# A minibinder on the loops of dihydroneopterin aldolase

The binder covers a patch of Sutterellaceae dihydroneopterin aldolase formed by two loops and the helices beside them. The loops expose aliphatic and aromatic side chains, histidines among them, and the helix that follows the second loop presents glutamates and an arginine.

Target sequence: MTLEELQLSCRRIYIEDLRLLARLGIYPHEIAAAQEILISASVWVDKKPLGEDIENTVSYATLAEIARRIVRSHHFLVETVVEEMIREIRVLPGVRAGRVDCRKTHAVTGADASGVEEFFLNEQ

Starting binder, 64 residues: GEMTPEEQRELELYVKIVEKVAEKKIDYAEFLRIYREVREANGDSYETKAANKEDLLAALEAAQ

Modelled complex:
Amino acid sequence: MTLEELQLSCRRIYIEDLRLLARLGIYPHEIAAAQEILISASVWVDKKPLGEDIENTVSYATLAEIARRIVRSHHFLVETVVEEMIREIRVLPGVRAGRVDCRKTHAVTGADASGVEEFFLNEQ
Amino acid sequence: GEMTPEEQRELELYVKIVEKVAEKKIDYAEFLRIYREVREANGDSYETKAANKEDLLAALEAAQ
């Protein structure tokens, strides 16, 4: 499936810059206090006929709930936060593709943020 | 709410791992190598489970 096909046949449901506090890293100063991270996530789901399918509808609240639960655990790498999120969101109903981005806002002096972004495409 | 017993154990292991990294002066590249080996041995849920953190701590203790 190409990007154009995804855009024409799917609805994007997303959260952008969800601000969370996380214990993230491998050094003592990183565990002394939780650090600010920003999580963005998108899923592209099949368009359904207008009117509903509540039982099979992914919502942006679902994405936020997953992010908050994962971040409650302590992680060594930004990459593993992203990987854990992808593992959970790619199996949500109707998801054809997705994106997860996790950024530290204070990791690199002079940068507004640094982090990891990953896309996935589900088999059809 | 209060932490579950599993969450408390995970936090304790996380702290022990970070302390071991500092004690042995393990740099980021060496940590990544050890972490990847443990991850490959333990499969998908390696960051969120206490048992996986126990394996990582043991690997760090054995590192030179």

In the starting model, binder helix 1 lies across the target's I26, Y27, P28, I31 and H74. Helix 2 runs from the target's I26 and L77 toward T80 and E83, and all three binder helices touch the target's F76. The structures are models, and each effect on binding is computed from how a structure predictor rates the interface, not measured. Each mutant is built on the baseline, the best design up to that point, and compared with it. Mutations always refer to the binder.

## Helices 1 and 2 over the target's loops

E10M is predicted to bind more weakly than the starting design. The binder's E10, in helix 1, has no steady contact with the target, and the methionine version cannot be placed on the target with confidence. No lost contact explains the result, and the mutation is dropped.

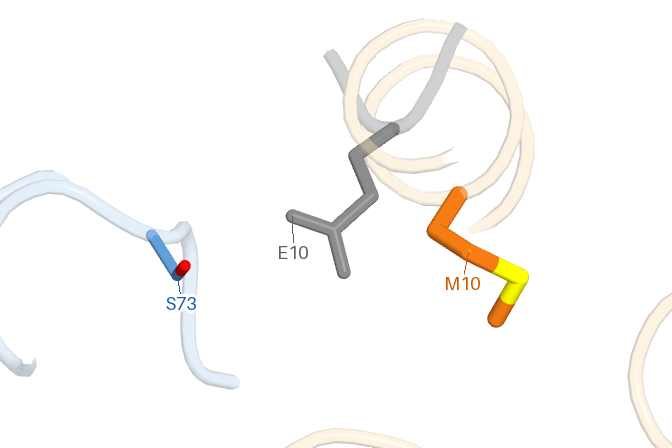
E10M laid onto the earlier pose near the target's S73, with the old side chain in gray, the new one in orange and target residues in blue. Dashes in these pictures mark polar contacts in a single prediction; the text counts only contacts that most of the models share.

With E10A+E47L, predicted binding is reduced. The binder's E47 sits in the loop between helices 2 and 3 and rests against the target's T80. Both mutations replace an acid with a nonpolar side chain, but the mutant has no reliable pose and their effects cannot be separated. Both glutamates stay.

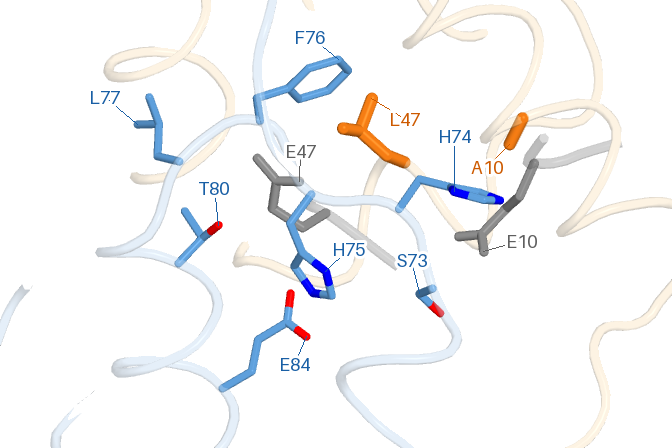
E10A+E47L laid onto the earlier pose, with target residues including S73, H74, F76, T80 and E84.

Y28R comes out behind in the prediction. The binder's Y28, in helix 2, lies against the target's I26 and L77, whereas the arginine mutant finds no convincing placement. A positive charge may be unwelcome beside these aliphatic side chains, though there is no pose to confirm it. The baseline is unchanged.

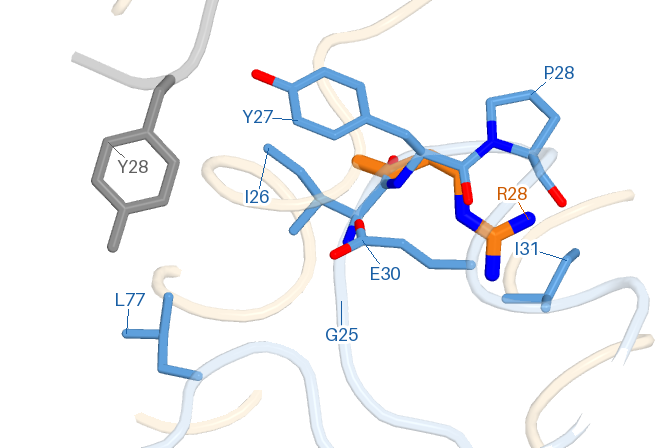
Y28R laid onto the earlier pose, near the target's I26, Y27, P28 and L77.

For Y14N+F31R, the prediction is weaker binding. The binder's Y14, in helix 1, nestles among the target's I31, H74 and F76 and hydrogen bonds to the backbone of G25. The binder's F31, in helix 2, covers the target's I26 and F76. Replacing both rings with polar side chains plausibly strips this patch of its nonpolar cover, but the mutant's pose is uncertain and neither mutation can be singled out. Both are discarded.

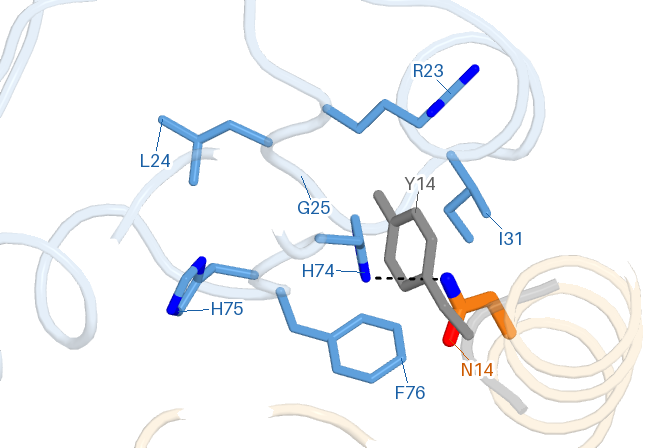
Y14N, with the target's G25, I31, H74 and F76 among the residues drawn.

A22L is also predicted to bind more weakly. The binder's A22, in helix 1, touches the target's P28, and with leucine there the model settles on no dependable arrangement. There may be room for little more than a methyl group against the proline, and alanine is retained.

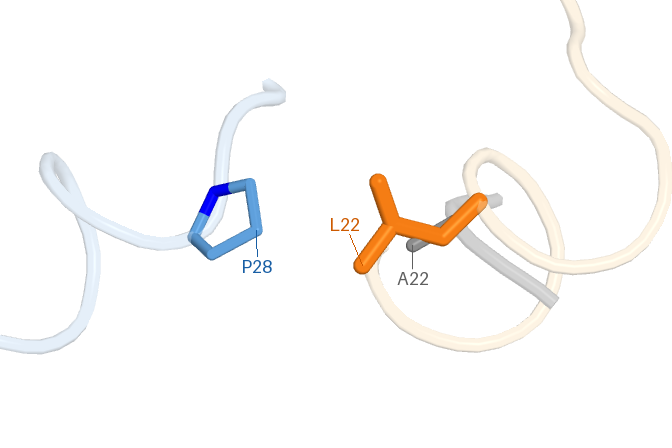
A22L beside the target's P28.

## The target's charged helix and neighboring histidines

With R39N, predicted binding is improved. The binder's R39, in helix 2, forms a salt bridge with the target's E83, and the asparagine gives it up without making a steady contact of its own. Elsewhere, the binder's Y14 gains contact with the target's H75. Exposed salt bridges often contribute little because water competes for both charges, but the contacts do not really explain the gain. R39N enters the baseline.

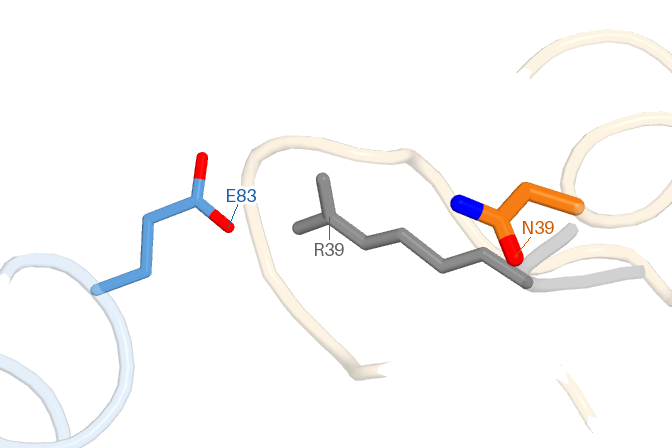
R39N and the target's E83.

K49Y+N52Q comes out ahead in the prediction. Neither original residue, both in helix 3, engages the target consistently. The new Y49 lies against the target's S73, H75 and E84 and hydrogen bonds to E88, while the new Q52 hydrogen bonds to E84. The pose shifts, bringing the binder's E10 to the target's S73 and the H74 backbone, and its Y14 to the R23 backbone. Some packing is lost, of binder Y14 on target H75 and of binder Y35 on target L77.

The likely benefit is that helix 3 now reaches more of the target, with a ring offering both a broad face and a hydroxyl, and an amide long enough to reach a carboxylate. This comparison cannot divide the credit, and both mutations are carried forward.

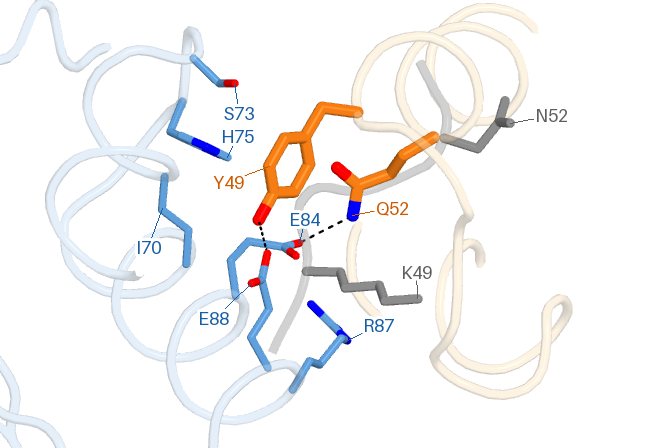
K49Y+N52Q, with the old binder laid onto the new pose and target residues including S73, H75, E84 and E88.

Y49I+L56F is predicted to bind much more weakly. In helix 3, isoleucine removes the ring and hydroxyl that meet the target's S73, H75, E84 and E88, and phenylalanine adds bulk where the binder's L56 touches the target's F76. The mutant yields no trustworthy pose. Lost contacts, crowding or both could be responsible, and neither mutation is kept.

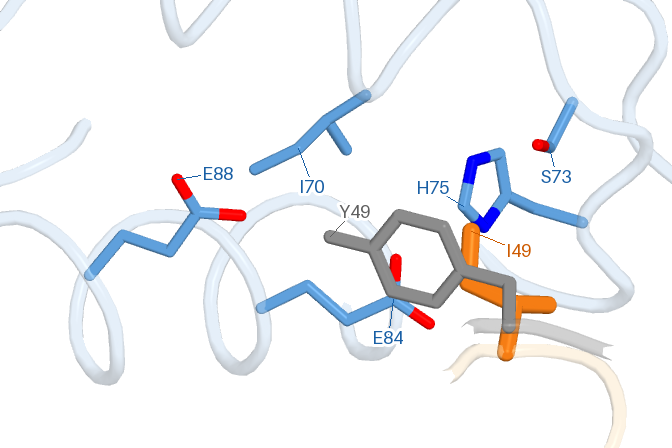
Y49I, with the target's I70, S73, H75, E84 and E88.

Predicted binding falls with D44G+Y49K. The binder's loop residue D44 forms a salt bridge with the target's R87, which glycine replaces with a backbone hydrogen bond. The lysine at 49 hydrogen bonds to the target's S73, H75 and I70 backbone and pairs with E84, but lacks the tyrosine's packing. Across the interface, the binder's E10 lets go of the target's S73 and H74, and its Y14 of the R23 backbone. The new polar contacts apparently do not cover these losses, so the baseline stands.

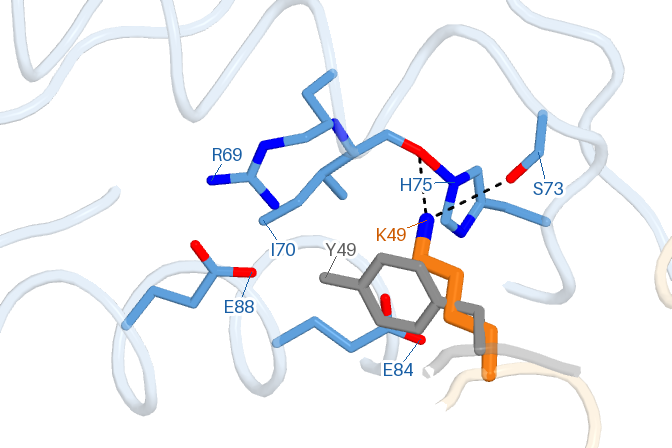
Y49K, with target residues including I70, S73, H75 and E84.

Y14I+Y49D falls behind in the prediction. Isoleucine at 14 still touches the target's I31, H74 and F76, but cannot make the tyrosine's hydrogen bonds to the backbone of R23 and H75. Aspartate at 49, short and acidic in a region that includes the target's E84 and E88, makes no lasting contact. The pose moves, so that helix 2 gains contacts with the target's L77 and E79 while the binder's E10 and L11 leave H74. Either substitution could account for the decline, and both tyrosines remain.

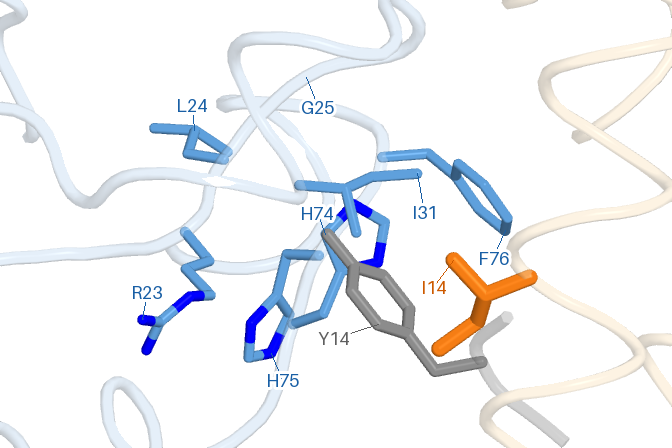
Y14I, with target residues including R23, I31, H74, H75 and F76.

## The target's loop from H74 to L77

L11Y+K53M is predicted to bind much more tightly. In helix 1, tyrosine takes over the leucine's contact with the target's H74. In helix 3, methionine keeps the lysine's contact with the target's F76 but gives up a hydrogen bond to the H74 backbone. Helix 2 gains hydrogen bonds, from binder Y28 to target E79 and from binder Y35 to the target's T80 backbone, while the binder's E10 and Y14 lose their links to the target's S73, H74 and R23.

An aromatic ring may cover the histidine better, and methionine offers the phenylalanine a flexible chain with no charge to bury. Neither is tested alone, so the gain belongs to the pair, which joins the baseline.

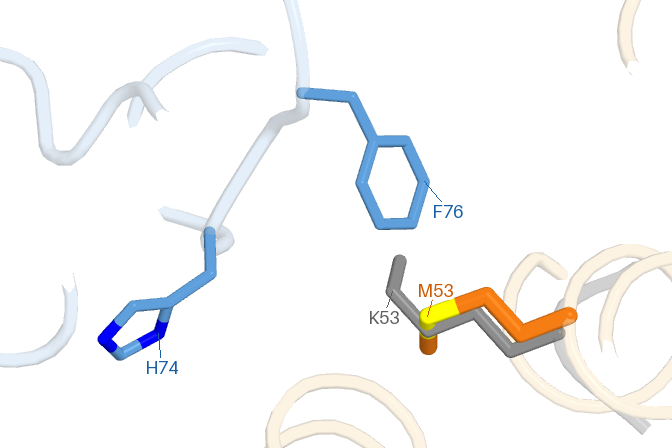
K53M, with the target's H74 and F76.

Y28E improves predicted binding. In this baseline, the binder's Y28 touches the target's L77 and E79 and hydrogen bonds to the latter. The glutamate leaves E79 and lies against I26 and L77, presumably through its methylene groups, and the binder's Y49 gains packing against the target's E84. The ring is evidently dispensable. Why glutamate helps where arginine, on an earlier baseline, did not is unclear from the contacts, especially with an acidic target residue nearby. Y28E is adopted.

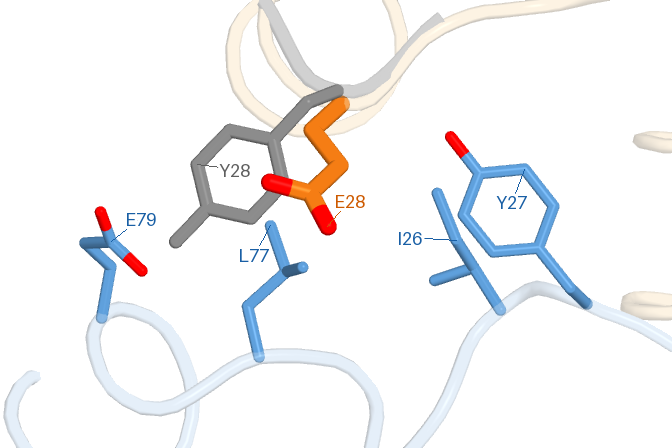
Y28E, with the target's I26, Y27, L77 and E79.

For L32A+Q52F, predicted binding is sharply reduced. The binder's L32, in helix 2, covers the target's L77 and E79, whereas alanine only grazes L77. Phenylalanine at 52 cannot make the glutamine's hydrogen bond to the target's E84 and finds no steady partner. The binder's F31 and Y35 pick up the target's L77, but its E28 loses that contact and Y35 releases T80 and E83. With nonpolar cover and a polar contact removed together, the cause cannot be assigned. Both mutations are left behind.

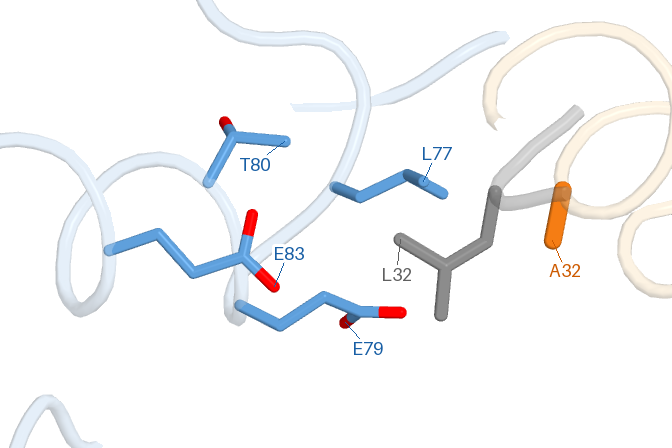
L32A, with the target's L77, E79, T80 and E83.

## Side chains around the target's I26, H75 and E83

Y14A comes out far behind in the prediction. The binder's tyrosine packs among the target's I31, H74 and F76 and hydrogen bonds to the backbone of G25 and H75, while alanine reaches only H74. The losses spread, as the binder's Y11, Y35 and Y49 give up contacts with the target's H74, T80 and E84, respectively. This single mutation suggests that Y14 ties the two target loops together and helps seat the whole binder, consistent with the paired mutants containing asparagine or isoleucine here. Y14 stays.

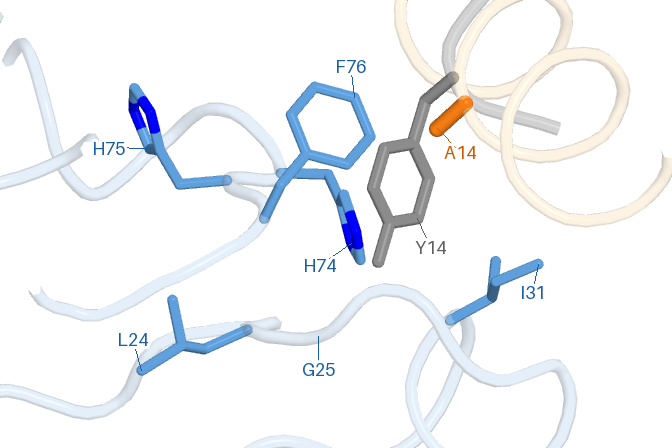
Y14A, with target residues including G25, I31, H74, H75 and F76.

Y49K on its own is predicted to bind far more weakly. The binder's tyrosine lies against the target's S73, H75 and E84 and hydrogen bonds to H75 and the H74 backbone. Lysine keeps S73 and forms a salt bridge with E84, but loses both histidines. In helix 2, the binder's Y35 leaves the target's T80 and E83 for F76, and its N39 loses a contact it had acquired with R87. Charge pairing seems a poor substitute for a ring that both packs and hydrogen bonds, and the tyrosine is retained.

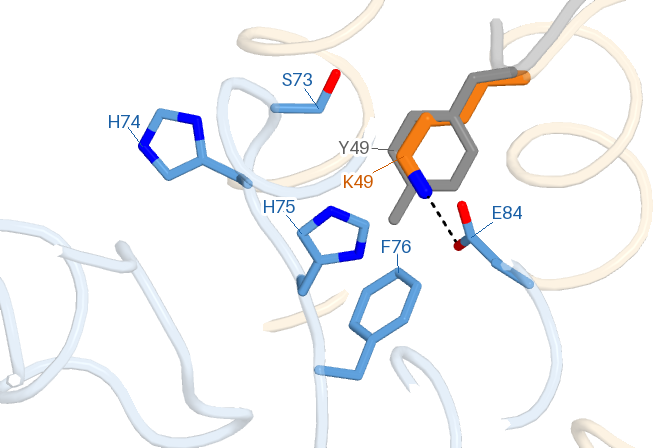
Y49K, with the target's S73, H74, H75, F76 and E84.

With V21L+R36I, predicted binding is reduced. Leucine at 21, in helix 1, touches the target's I26 just as valine does. The binder's R36, in helix 2, lies along the target's E83 and forms a salt bridge with it, while isoleucine makes no steady contact. The binder's N39 gains a hydrogen bond to the target's R87, but its D44 now sits near E83, like charge beside like, and its Y35 and Y49 lose contacts with the target's T80 and E84. Leaving E83 without its positive partner is a plausible cause, although the larger leucine cannot be ruled out. Neither mutation is kept.

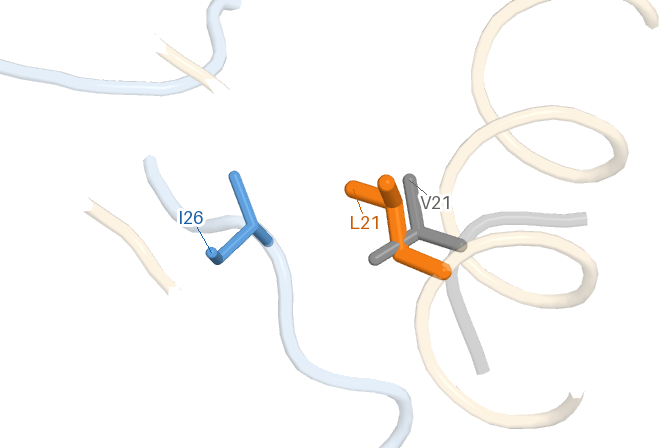
V21L beside the target's I26.

## What this surface asks of a binder

The best design is L11Y+Y28E+R39N+K49Y+N52Q+K53M. It is predicted to bind much more tightly than the start, and its interface is modelled with confidence.

Final sequence: GEMTPEEQREYELYVKIVEKVAEKKIDEAEFLRIYREVNEANGDSYETYAAQMEDLLAALEAAQ

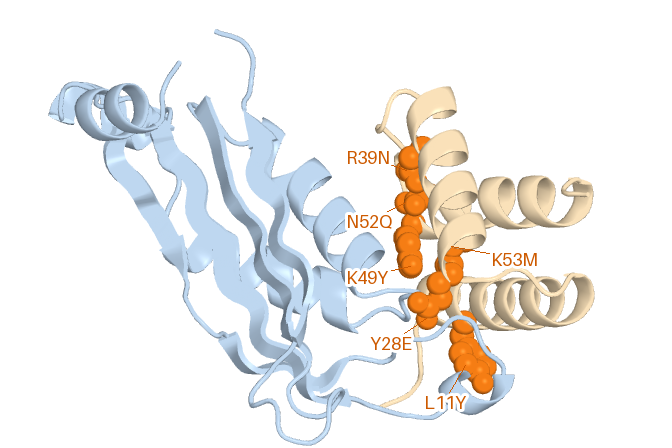
The final complex, with the target in pale blue, the binder in pale orange and the side chains that differ from the start as orange spheres.

The predictions most clearly favor tyrosines at binder positions 14 and 49, each supported by a single substitution. Both combine packing with hydrogen bonds, Y14 between the target's two loops and Y49 where the histidine-bearing loop meets E84. Every replacement tried for either tyrosine, alone or paired, comes out behind.

Around them, the favored design covers the target's I26, P28, F76 and L77 with nonpolar side chains, namely binder I17, V18, V21, A22, F31, L32, M53 and L56, and sets Y11 against the target's H74. Along the target's charged helix it uses polar partners: binder Y35 for T80, E84 and R87, R36 for E83, Q52 for E84 and D44 for R87. These choices rest on paired mutations or modelled contacts alone, so they are less certain.

Single mutations also favor glutamate at binder position 28 and asparagine at 39, and argue against arginine at 28, methionine at 10 and the extra bulk of leucine at 22. A salt bridge is not in itself a reason to choose a residue here, since predicted binding improves when the one at 39 is removed and drops when one at 49 comes at the cost of the tyrosine.